Researcher: The target is a helix-turn-helix domain-containing protein from Sphingobium: MASNYPNSPGAYPVDTSIAAADAVAPSVSYLQKLILAVLRSVGAYGATGDEIAERLGWERFRVRPRTSELRVLRKIVDSGARRKSQSGIASIVWVLAEHAPKGGDA

The starting binder is a nanobody: QVQLVESGGGLVQPGGRLRLSCAASGFTGRIAFTQWYRQSPGTERELVAAIFSADGDTDYGDSVKGRFTISRDNAKTTVYLEMNSLKPEDTATYYCSAYDGRRLYWGRGTQVTVSS

Predicted structure:
């Protein structure tokens, strides 16, 4: 429930506004590829959702559904780091899975 | 100075074809992806096509699949949009956009008008 996006067309019940959204929405695969391109460019430094939105010119709410999907797909991971964005809230710093933090004893 | 310059737009009859070009200059890093968006007056911008440098993968908006093809030259400094079977609904300003690893850049657009 918490990981699902607002209504998508298909087998699920939908409200009356869904058909218009489908006609103009870019594919989910395309949007995920844009986020992956940003995360590839920033390497192990990573990026928060707001930093991703800034680089892509998106409204900030568009990022979370895609990072949630990419996390489930194991293409990105929580780096363990947090950074405050312009919203003032400390946010997850995402990295590509290849930059996943290694467990270690300090 | 980073620049993206679109060209190749114009007036064409329905069923016609056009080839748009997006020439990139002034980039110091590798362009990670290039994309085309379009916008008609009173509407939101919509994705037309994208090409990704890492694997050469492409994506298209549903309304142009099978009619438009995005490609780039071997030097990867110019990206093309081949537009076939043009319809009046394709009338729009077409914008090129590219991400260089730090920020997303936009060109000023080129007008495509499909009218009999």
């Amino acid at each position: 429930m918490a990981s699902n996006y607002p209504n998508s067309p298909g087998a699920y019940p939908v409200d009356t506004s869904i058909a218009a959204a489908d006609a103009v929405a870019p594919s989910v695969s395309y949007l995920q590829k844009l986020i992956l391109a940003v995360l590839r460019s920033v390497g192990a430094y990573g990026a928060t959702g707001d930093e991703i939105a800034e680089r892509l010119g998106w409204e900030r709410f568009r990022v979370r559904p895609r990072t949630s999907e990419l996390r489930v797909l194991r293409k990105i991971v929580d780096s363990g780091a947090r950074r405050k964005s312009q919203s003032g809230i400390a946010s997850i710093v995402w990295v590509l899975a290849e930059h996943a933090p290694k467990g270690g004893d300090a | 100075q980073v620049q993206l310059v679109e060209s190749g737009g114009g007036l064409v009859q329905p069923g016609g074809r056009l080839r748009l070009s997006c020439a990139a200059s002034g980039f110091t890093g590798r362009i990670a992806f290039t994309q085309w968006y379009r916008q008609s007056p009173g509407t939101e911008r919509e994705l037309v096509a994208a090409i990704f440098s890492a694997d050469g993968d492409t994506d298209y908006g549903d309304s142009v699949k099978g009619r438009f093809t995005i490609s780039r030259d071997n030097a990867k400094t110019t990206v093309y949009l081949e537009m076939n079977s043009l319809k009046p609904e394709d009338t729009a300003t077409y914008y090129c956009s590219a991400y260089d690893g730090r920020r997303l850049y936009w060109g000023r657009g080129t007008q495509v008008t499909v009218s009999s």

Where do they meet?

Modeller: Mainly on the target's helices, from Tyr30 to Ser41 and at Arg55 and Leu56. The binder's CDR2 covers target Tyr30, Lys33 and Arg40, CDR1 meets Leu34 and Ala37, and CDR3 reaches Ser41 and Arg55. Numbering is sequential along each chain, with no antibody scheme. The structures are computed, so every effect on binding is a prediction rather than a measurement.

Researcher: Would the binder swaps Gly101→Asn and Arg102→Leu, in CDR3, be a gain or a loss for binding?

Modeller: A predicted gain, and the variant becomes the parent sequence for further swaps. Gly101's backbone hydrogen-bonds to target Ser41 and Arg55; Asn101 keeps the Arg55 bond and rests against Ser41. Position 102 only grazes Arg55 either way. As the pose shifts, binder Leu47 reaches target Pro26, but binder Phe33 leaves target Leu56 and binder Tyr37 loses its bond to target Tyr30. These mixed changes don't clearly explain the gain.

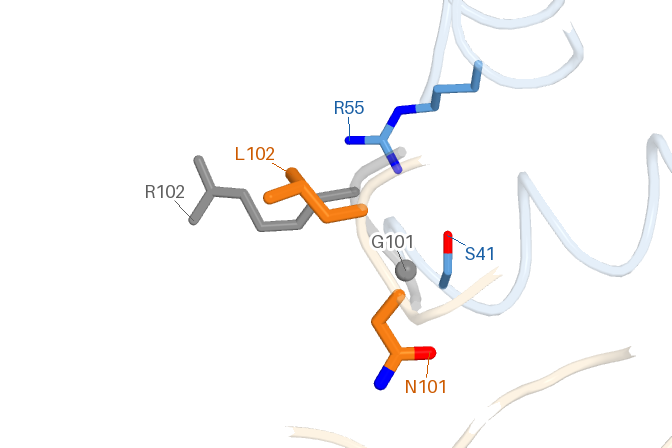
Gly101→Asn and Arg102→Leu near target Ser41 and Arg55, with old side chains gray, new ones orange and target residues blue. Only one of the repeated predictions is pictured each time, with dashes for its possible hydrogen bonds; the text counts only contacts that most of the models share.

Researcher: How would Tyr99→Phe with Leu102→Arg, both in CDR3, change the interaction?

Modeller: It is predicted to weaken greatly. Tyr99 hydrogen-bonds to target Ser41 and Arg55, whereas phenylalanine, lacking the hydroxyl, only lies against Val38 and Arg55. Binder Leu47 and Leu104 also slip off target Pro26 and Leu56, respectively. The missing hydroxyl is a plausible cause, though this trial doesn't isolate it.

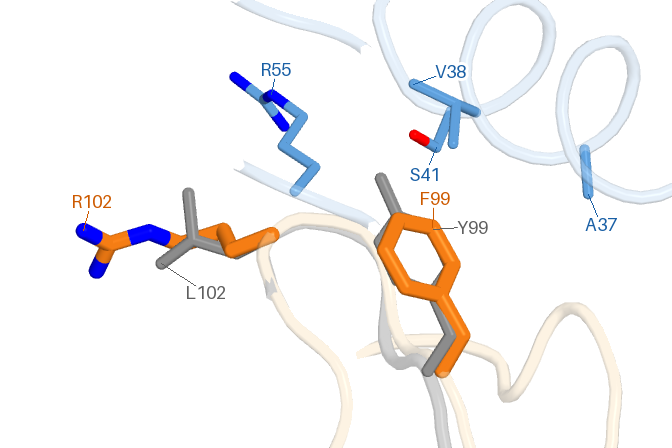
Tyr99→Phe and Leu102→Arg beside target Val38, Ser41 and Arg55.

Researcher: Does Ala50→Phe in CDR2, with Asn101→Tyr, disrupt association with the target?

Modeller: Yes, severely, according to the prediction. In the parent sequence, Ala50 sits against target Tyr30 and Asn101 against target Ser41. Aromatic rings may crowd either spot, but the variant has no dependable pose to show it.

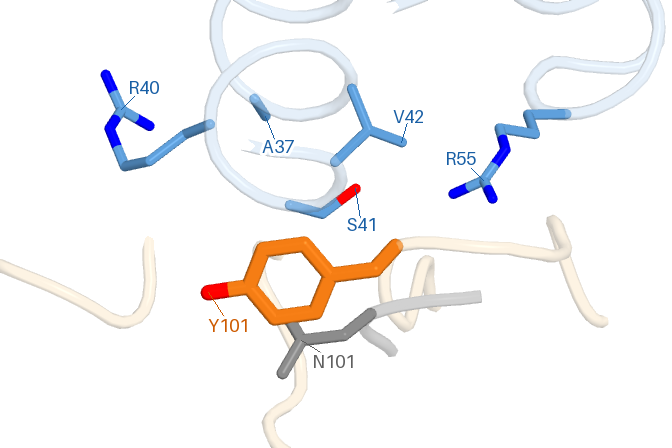
Asn101→Tyr laid onto the parent sequence's pose, near target Arg40, Ser41 and Arg55.

Researcher: Where does Leu104→Ile, in CDR3, stand relative to the parent sequence?

Modeller: Ahead in predicted binding, so it is carried forward. Both side chains touch target Leu56, but Ile104 adds a backbone-to-backbone hydrogen bond with target Arg55. Binder Phe33 also regains Leu56, and binder Tyr99 settles against Arg55. Isoleucine branches closer to the backbone, which may favor the extended shape suited to such a bond.

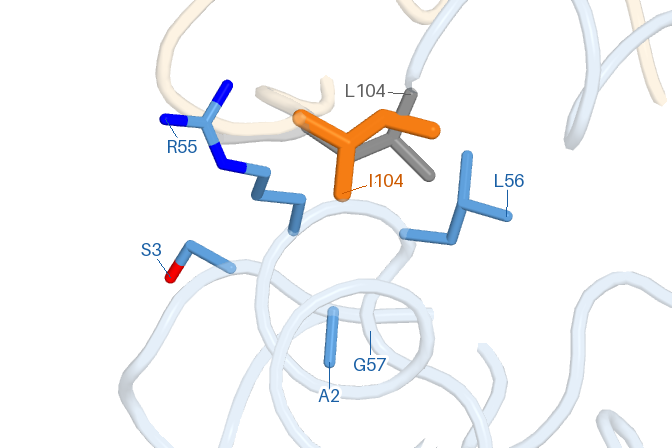
Leu104→Ile near target Arg55 and Leu56, with the old binder laid onto the new pose.

Researcher: Does the neighboring swap Arg103→Phe enhance binding?

Modeller: No, it sharply reduces predicted binding. Arg103 only brushes target Arg55, and Phe103 only brushes target Gly10 and Ala11. The pose moves and binder Phe52 loses contact with target Tyr30, but that hardly explains so large a drop.

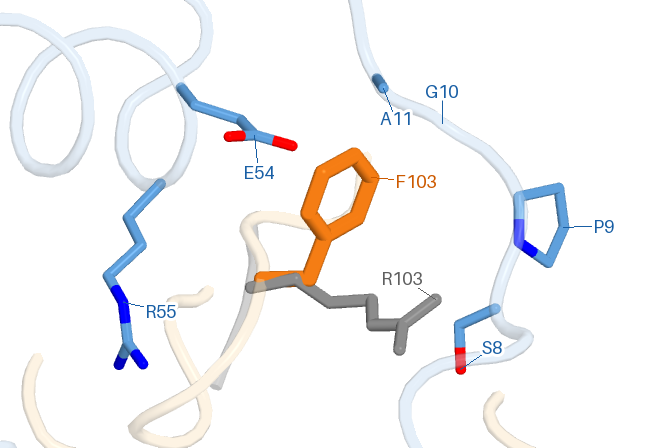
Arg103→Phe near target Gly10, Ala11 and Arg55, with the old binder laid onto the new pose.

Researcher: Would taking Ala54→Glu and Asp59→Phe, both in CDR2, improve our hit?

Modeller: Yes, a predicted improvement, and both join the parent sequence. Ala54 scarcely reaches target Arg40, whereas Glu54 lies against it and forms a salt bridge. Phe59 gives up aspartate's salt bridge to target Lys33 but covers Ser29 as well as Tyr30 and Lys33. In the shifted pose, binder Asp55 pairs with Lys33 instead. A ring plausibly suits the tyrosine and the lysine's hydrocarbon stem, though either swap could be responsible.

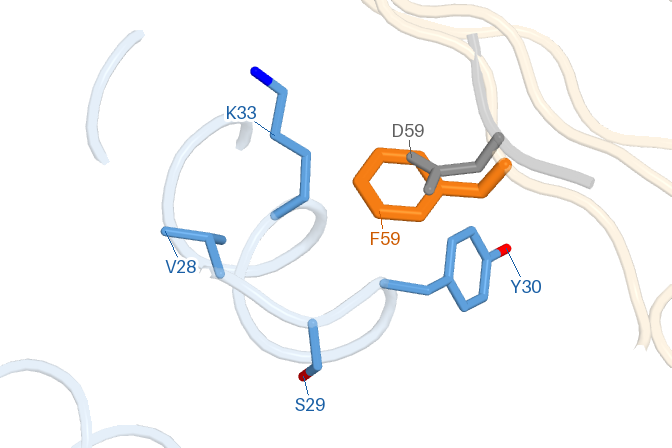
Asp59→Phe beside target Ser29, Tyr30 and Lys33.

Researcher: Would Glu54→Ala, Phe59→Asp and Asn101→Gly together be a gain or a loss?

Modeller: A large predicted loss. Ala54 touches target Arg40 without a salt bridge, Asp59 bridges to target Lys33 but leaves Ser29, and Gly101 holds target Arg55 without leaning on Ser41. Elsewhere, binder Asp55 loses Lys33, binder Tyr99 loses its Ser41 bond, and binder Phe33 leaves target Leu56. No single swap can be blamed.

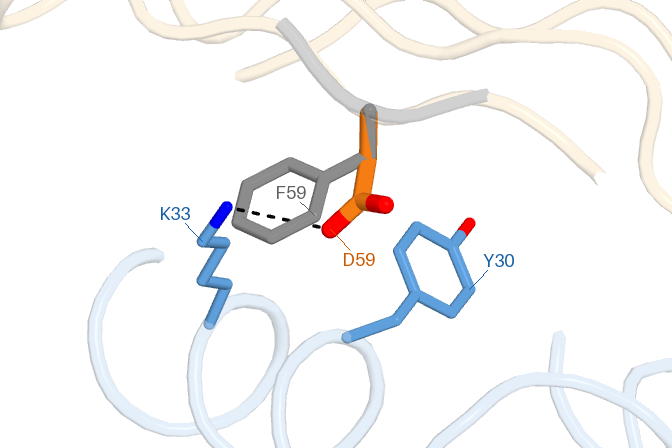
Phe59→Asp near target Tyr30 and Lys33, with the old binder laid onto the new pose.

Researcher: How would Phe52→Glu, in CDR2, change the interaction?

Modeller: It is expected to weaken it drastically, and no reliable pose emerges. Phe52 lies across target Tyr30, Lys33, Leu34 and Ala37. Despite the lysine, that patch is largely nonpolar, so glutamate probably sacrifices the ring's packing while putting a charge where burial is costly.

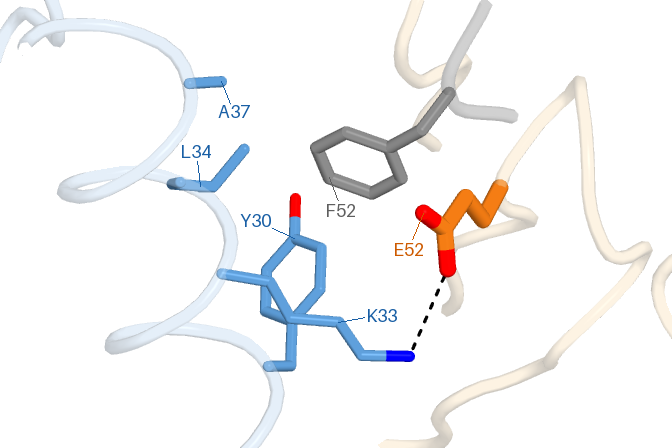
Phe52→Glu beside target Tyr30, Lys33, Leu34 and Ala37.

Researcher: Do Phe52→Tyr, Phe59→Asp and Asn101→Gly disrupt association?

Modeller: Yes, predicted association is badly disrupted. The swaps add a hydroxyl to the ring facing target Leu34 and Ala37, remove the ring over Ser29 and Tyr30, and delete the side chain beside Ser41. The pose is too uncertain to show which matters most.

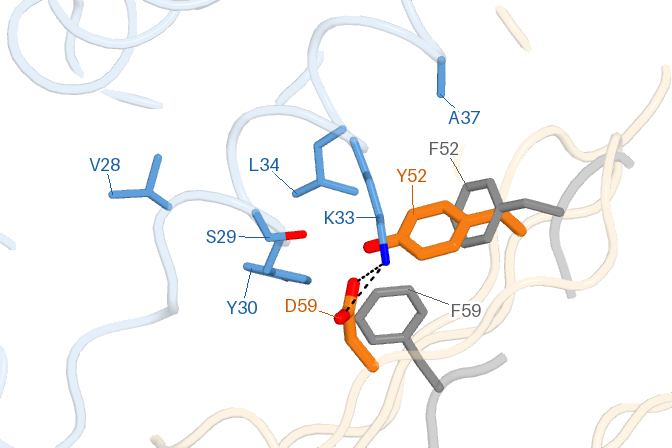
Phe59→Asp and Phe52→Tyr near target Ser29, Tyr30, Lys33 and Leu34.

Researcher: Where does Phe59→Tyr with Tyr99→Asp stand against the parent sequence?

Modeller: Far behind in predicted binding, with no trustworthy pose. Aspartate might pair with target Arg55, but is probably too short to replace Tyr99's reach across target Val38, Ser41 and Arg55. The new hydroxyl at binder position 59, near target Tyr30, could also contribute.

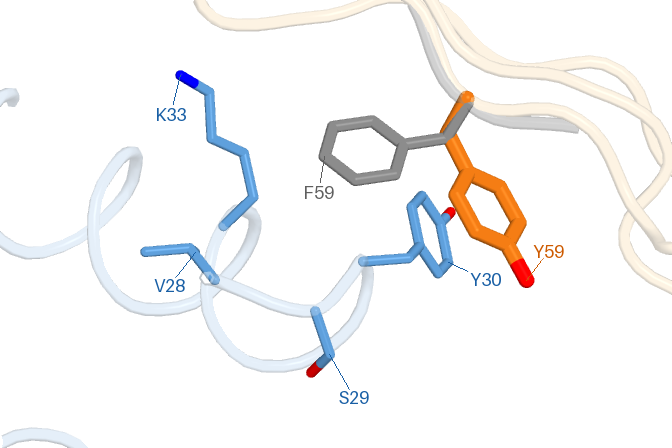
Phe59→Tyr laid onto the parent sequence's pose, near target Ser29, Tyr30 and Lys33.

Researcher: Does Ala50→Tyr with Arg103→Asp enhance binding?

Modeller: No, modelled binding falls steeply, and the binder cannot be placed reliably. Both trials with a ring at position 50 fare badly, suggesting little room where Ala50 meets target Tyr30. Each includes another swap, however, and this one reverses the charge of Arg103, which only skims target Arg55 but has already proved sensitive.

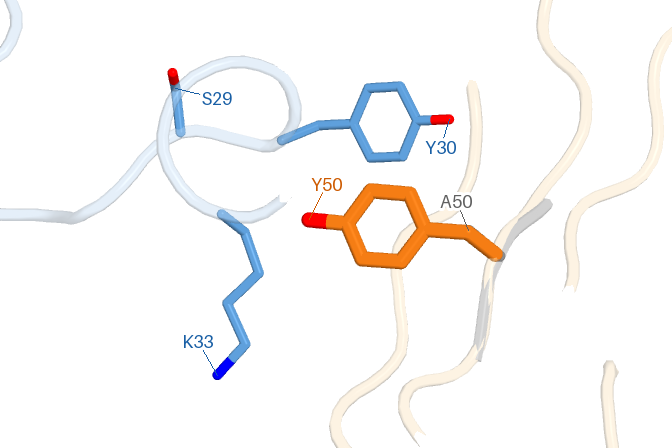
Ala50→Tyr laid onto the parent sequence's pose, near target Ser29, Tyr30 and Lys33.

Researcher: Would Phe52→Tyr with Asp57→Thr, both in CDR2, improve our hit?

Modeller: No, a major predicted setback, without a settled pose. Neutral threonine cannot keep Asp57's salt bridge to target Lys33, and tyrosine's hydroxyl may fit poorly where Phe52 meets target Leu34 and Ala37. Tyrosine is never tried alone here, so its share is uncertain.

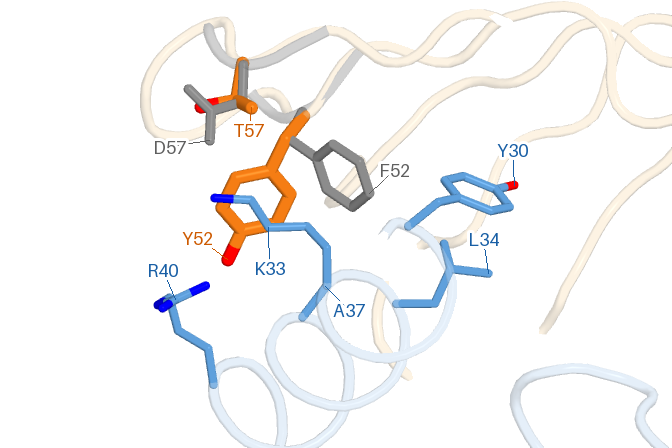
Phe52→Tyr and Asp57→Thr laid onto the parent sequence's pose, near target Lys33, Leu34 and Ala37.

Researcher: Would Ala32→Leu in CDR1, with Glu54→Tyr and Asn101→Gly, be a gain or a loss?

Modeller: A predicted gain, and all three are kept. Ala32 has no consistent contact, whereas Leu32 reaches target Ala37 and Ser41. Tyr54 stays against target Arg40 without the salt bridge, and in the adjusted pose Gly101's backbone bonds to target Ser41 as well as Arg55. Leucine may cover unused helix surface, but the credit can't be divided. Glycine's presence in earlier losing combinations evidently doesn't rule it out.

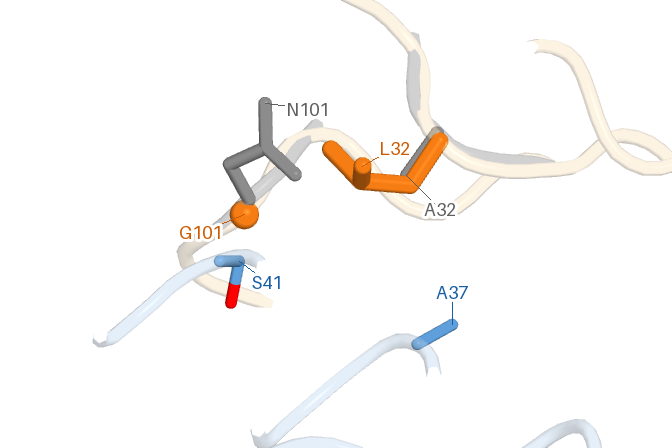
Asn101→Gly and Ala32→Leu beside target Ala37 and Ser41.

Researcher: How would Leu32→His, Phe33→Leu and Leu102→Gln change the interaction?

Modeller: They would weaken it, by the prediction. His32 keeps target Ser41 but loses Ala37. Leu33 keeps target Leu34 but loses phenylalanine's reach to Ala37 and Leu56. Position 102 still only grazes target Arg55, so thinner nonpolar coverage by CDR1 is the likelier cause.

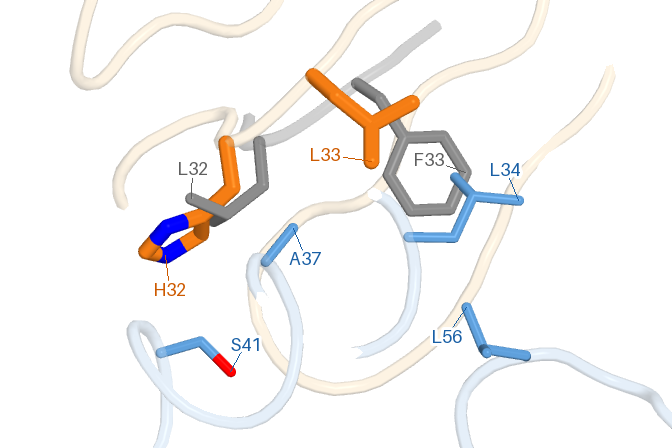
Phe33→Leu and Leu32→His near target Leu34, Ala37, Ser41 and Leu56.

Researcher: Does Phe59→Asp on its own disrupt association?

Modeller: Yes, predicted association is weaker. Asp59 touches target Tyr30 and forms a salt bridge with Lys33, but lacks the ring's packing against Ser29 and Lys33. The pose shifts: binder Asp55 loses its bridge to that lysine, binder Asp57 no longer rests against it, and binder Phe52 leaves target Ala37. This isolated swap suggests that the ring, and the pose it supports, are worth more than a charge here.

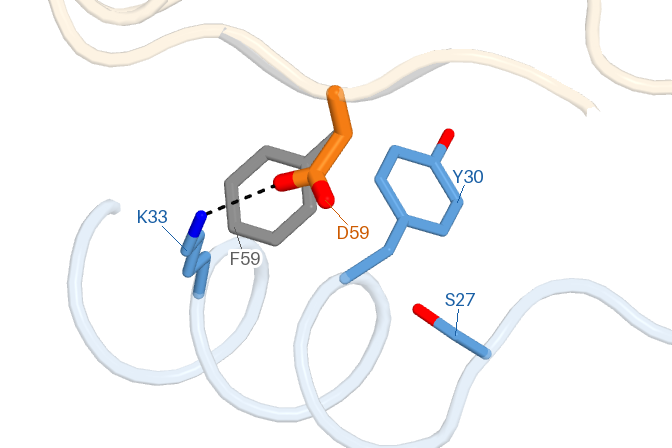
Phe59→Asp near target Ser27, Tyr30 and Lys33, with the old binder laid onto the new pose.

Researcher: Where does Phe52→Asn with Phe59→Asp stand relative to the parent sequence?

Modeller: Far behind in computed binding, with no credible pose. Both rings around target Lys33 give way to short polar side chains. The drop exceeds that for Phe59→Asp alone, which points to the value of Phe52 against target Leu34 and Ala37.

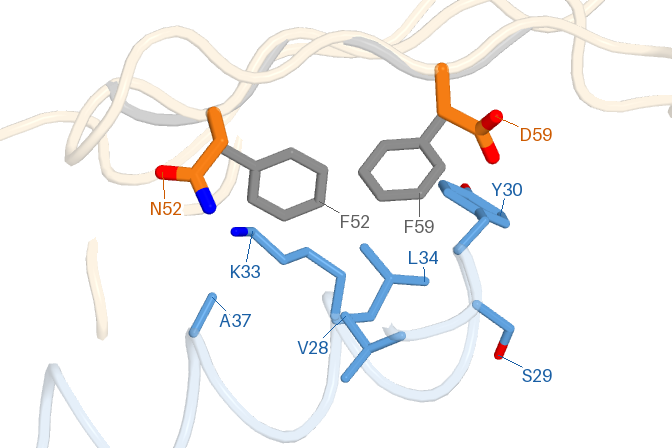
Phe59→Asp and Phe52→Asn laid onto the parent sequence's pose, near target Tyr30, Lys33, Leu34 and Ala37.

Researcher: Which design comes out best overall?

Modeller: The one carrying Ala32→Leu, Ala54→Tyr, Asp59→Phe, Arg102→Leu and Leu104→Ile relative to the start. Its predicted binding is far better than the starting nanobody's, and its interface is modelled with confidence.

Its sequence is: QVQLVESGGGLVQPGGRLRLSCAASGFTGRILFTQWYRQSPGTERELVAAIFSYDGDTFYGDSVKGRFTISRDNAKTTVYLEMNSLKPEDTATYYCSAYDGLRIYWGRGTQVTVSS

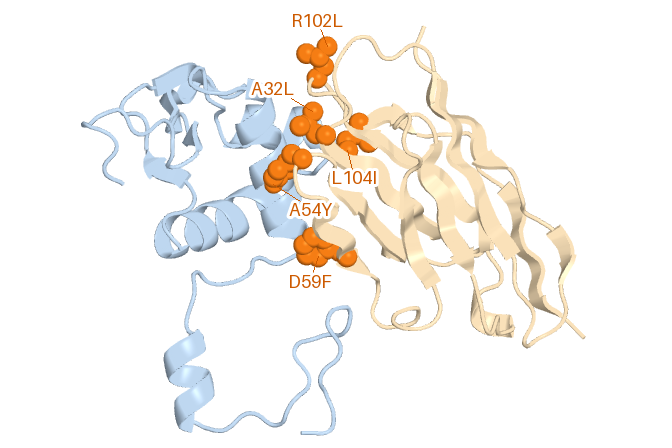
The whole final complex, with the target pale blue, the binder pale orange and side chains that differ from the start as orange spheres.

Researcher: What does this target want from a binder?

Modeller: The predictions favor broad nonpolar coverage of the helix running from target Tyr30 to Ser41. Binder Phe52 and Phe59 have the clearest support, from single swaps, while Leu32 and Phe33 are supported by combined ones. Binder Asp55 and Asp57 supply negative charge for target Lys33, and binder Gln35 and Tyr37 hydrogen-bond to target Tyr30. Facing target Arg40, both glutamate and tyrosine at binder position 54 appear in improved designs.

In CDR3, the predictions favor Tyr99, with a ring and hydroxyl for target Val38, Ser41 and Arg55, and Ile104 against target Leu56. Glycine or asparagine at position 101 can provide a backbone bond to Arg55.

They disfavor short polar or acidic residues at binder position 52, aspartate at 59 and phenylalanine in place of Arg103. With less certainty, because the swaps come in combination, they also argue against rings at 50, tyrosine at 52, shrinking Phe33, and replacing Asp57 or Tyr99.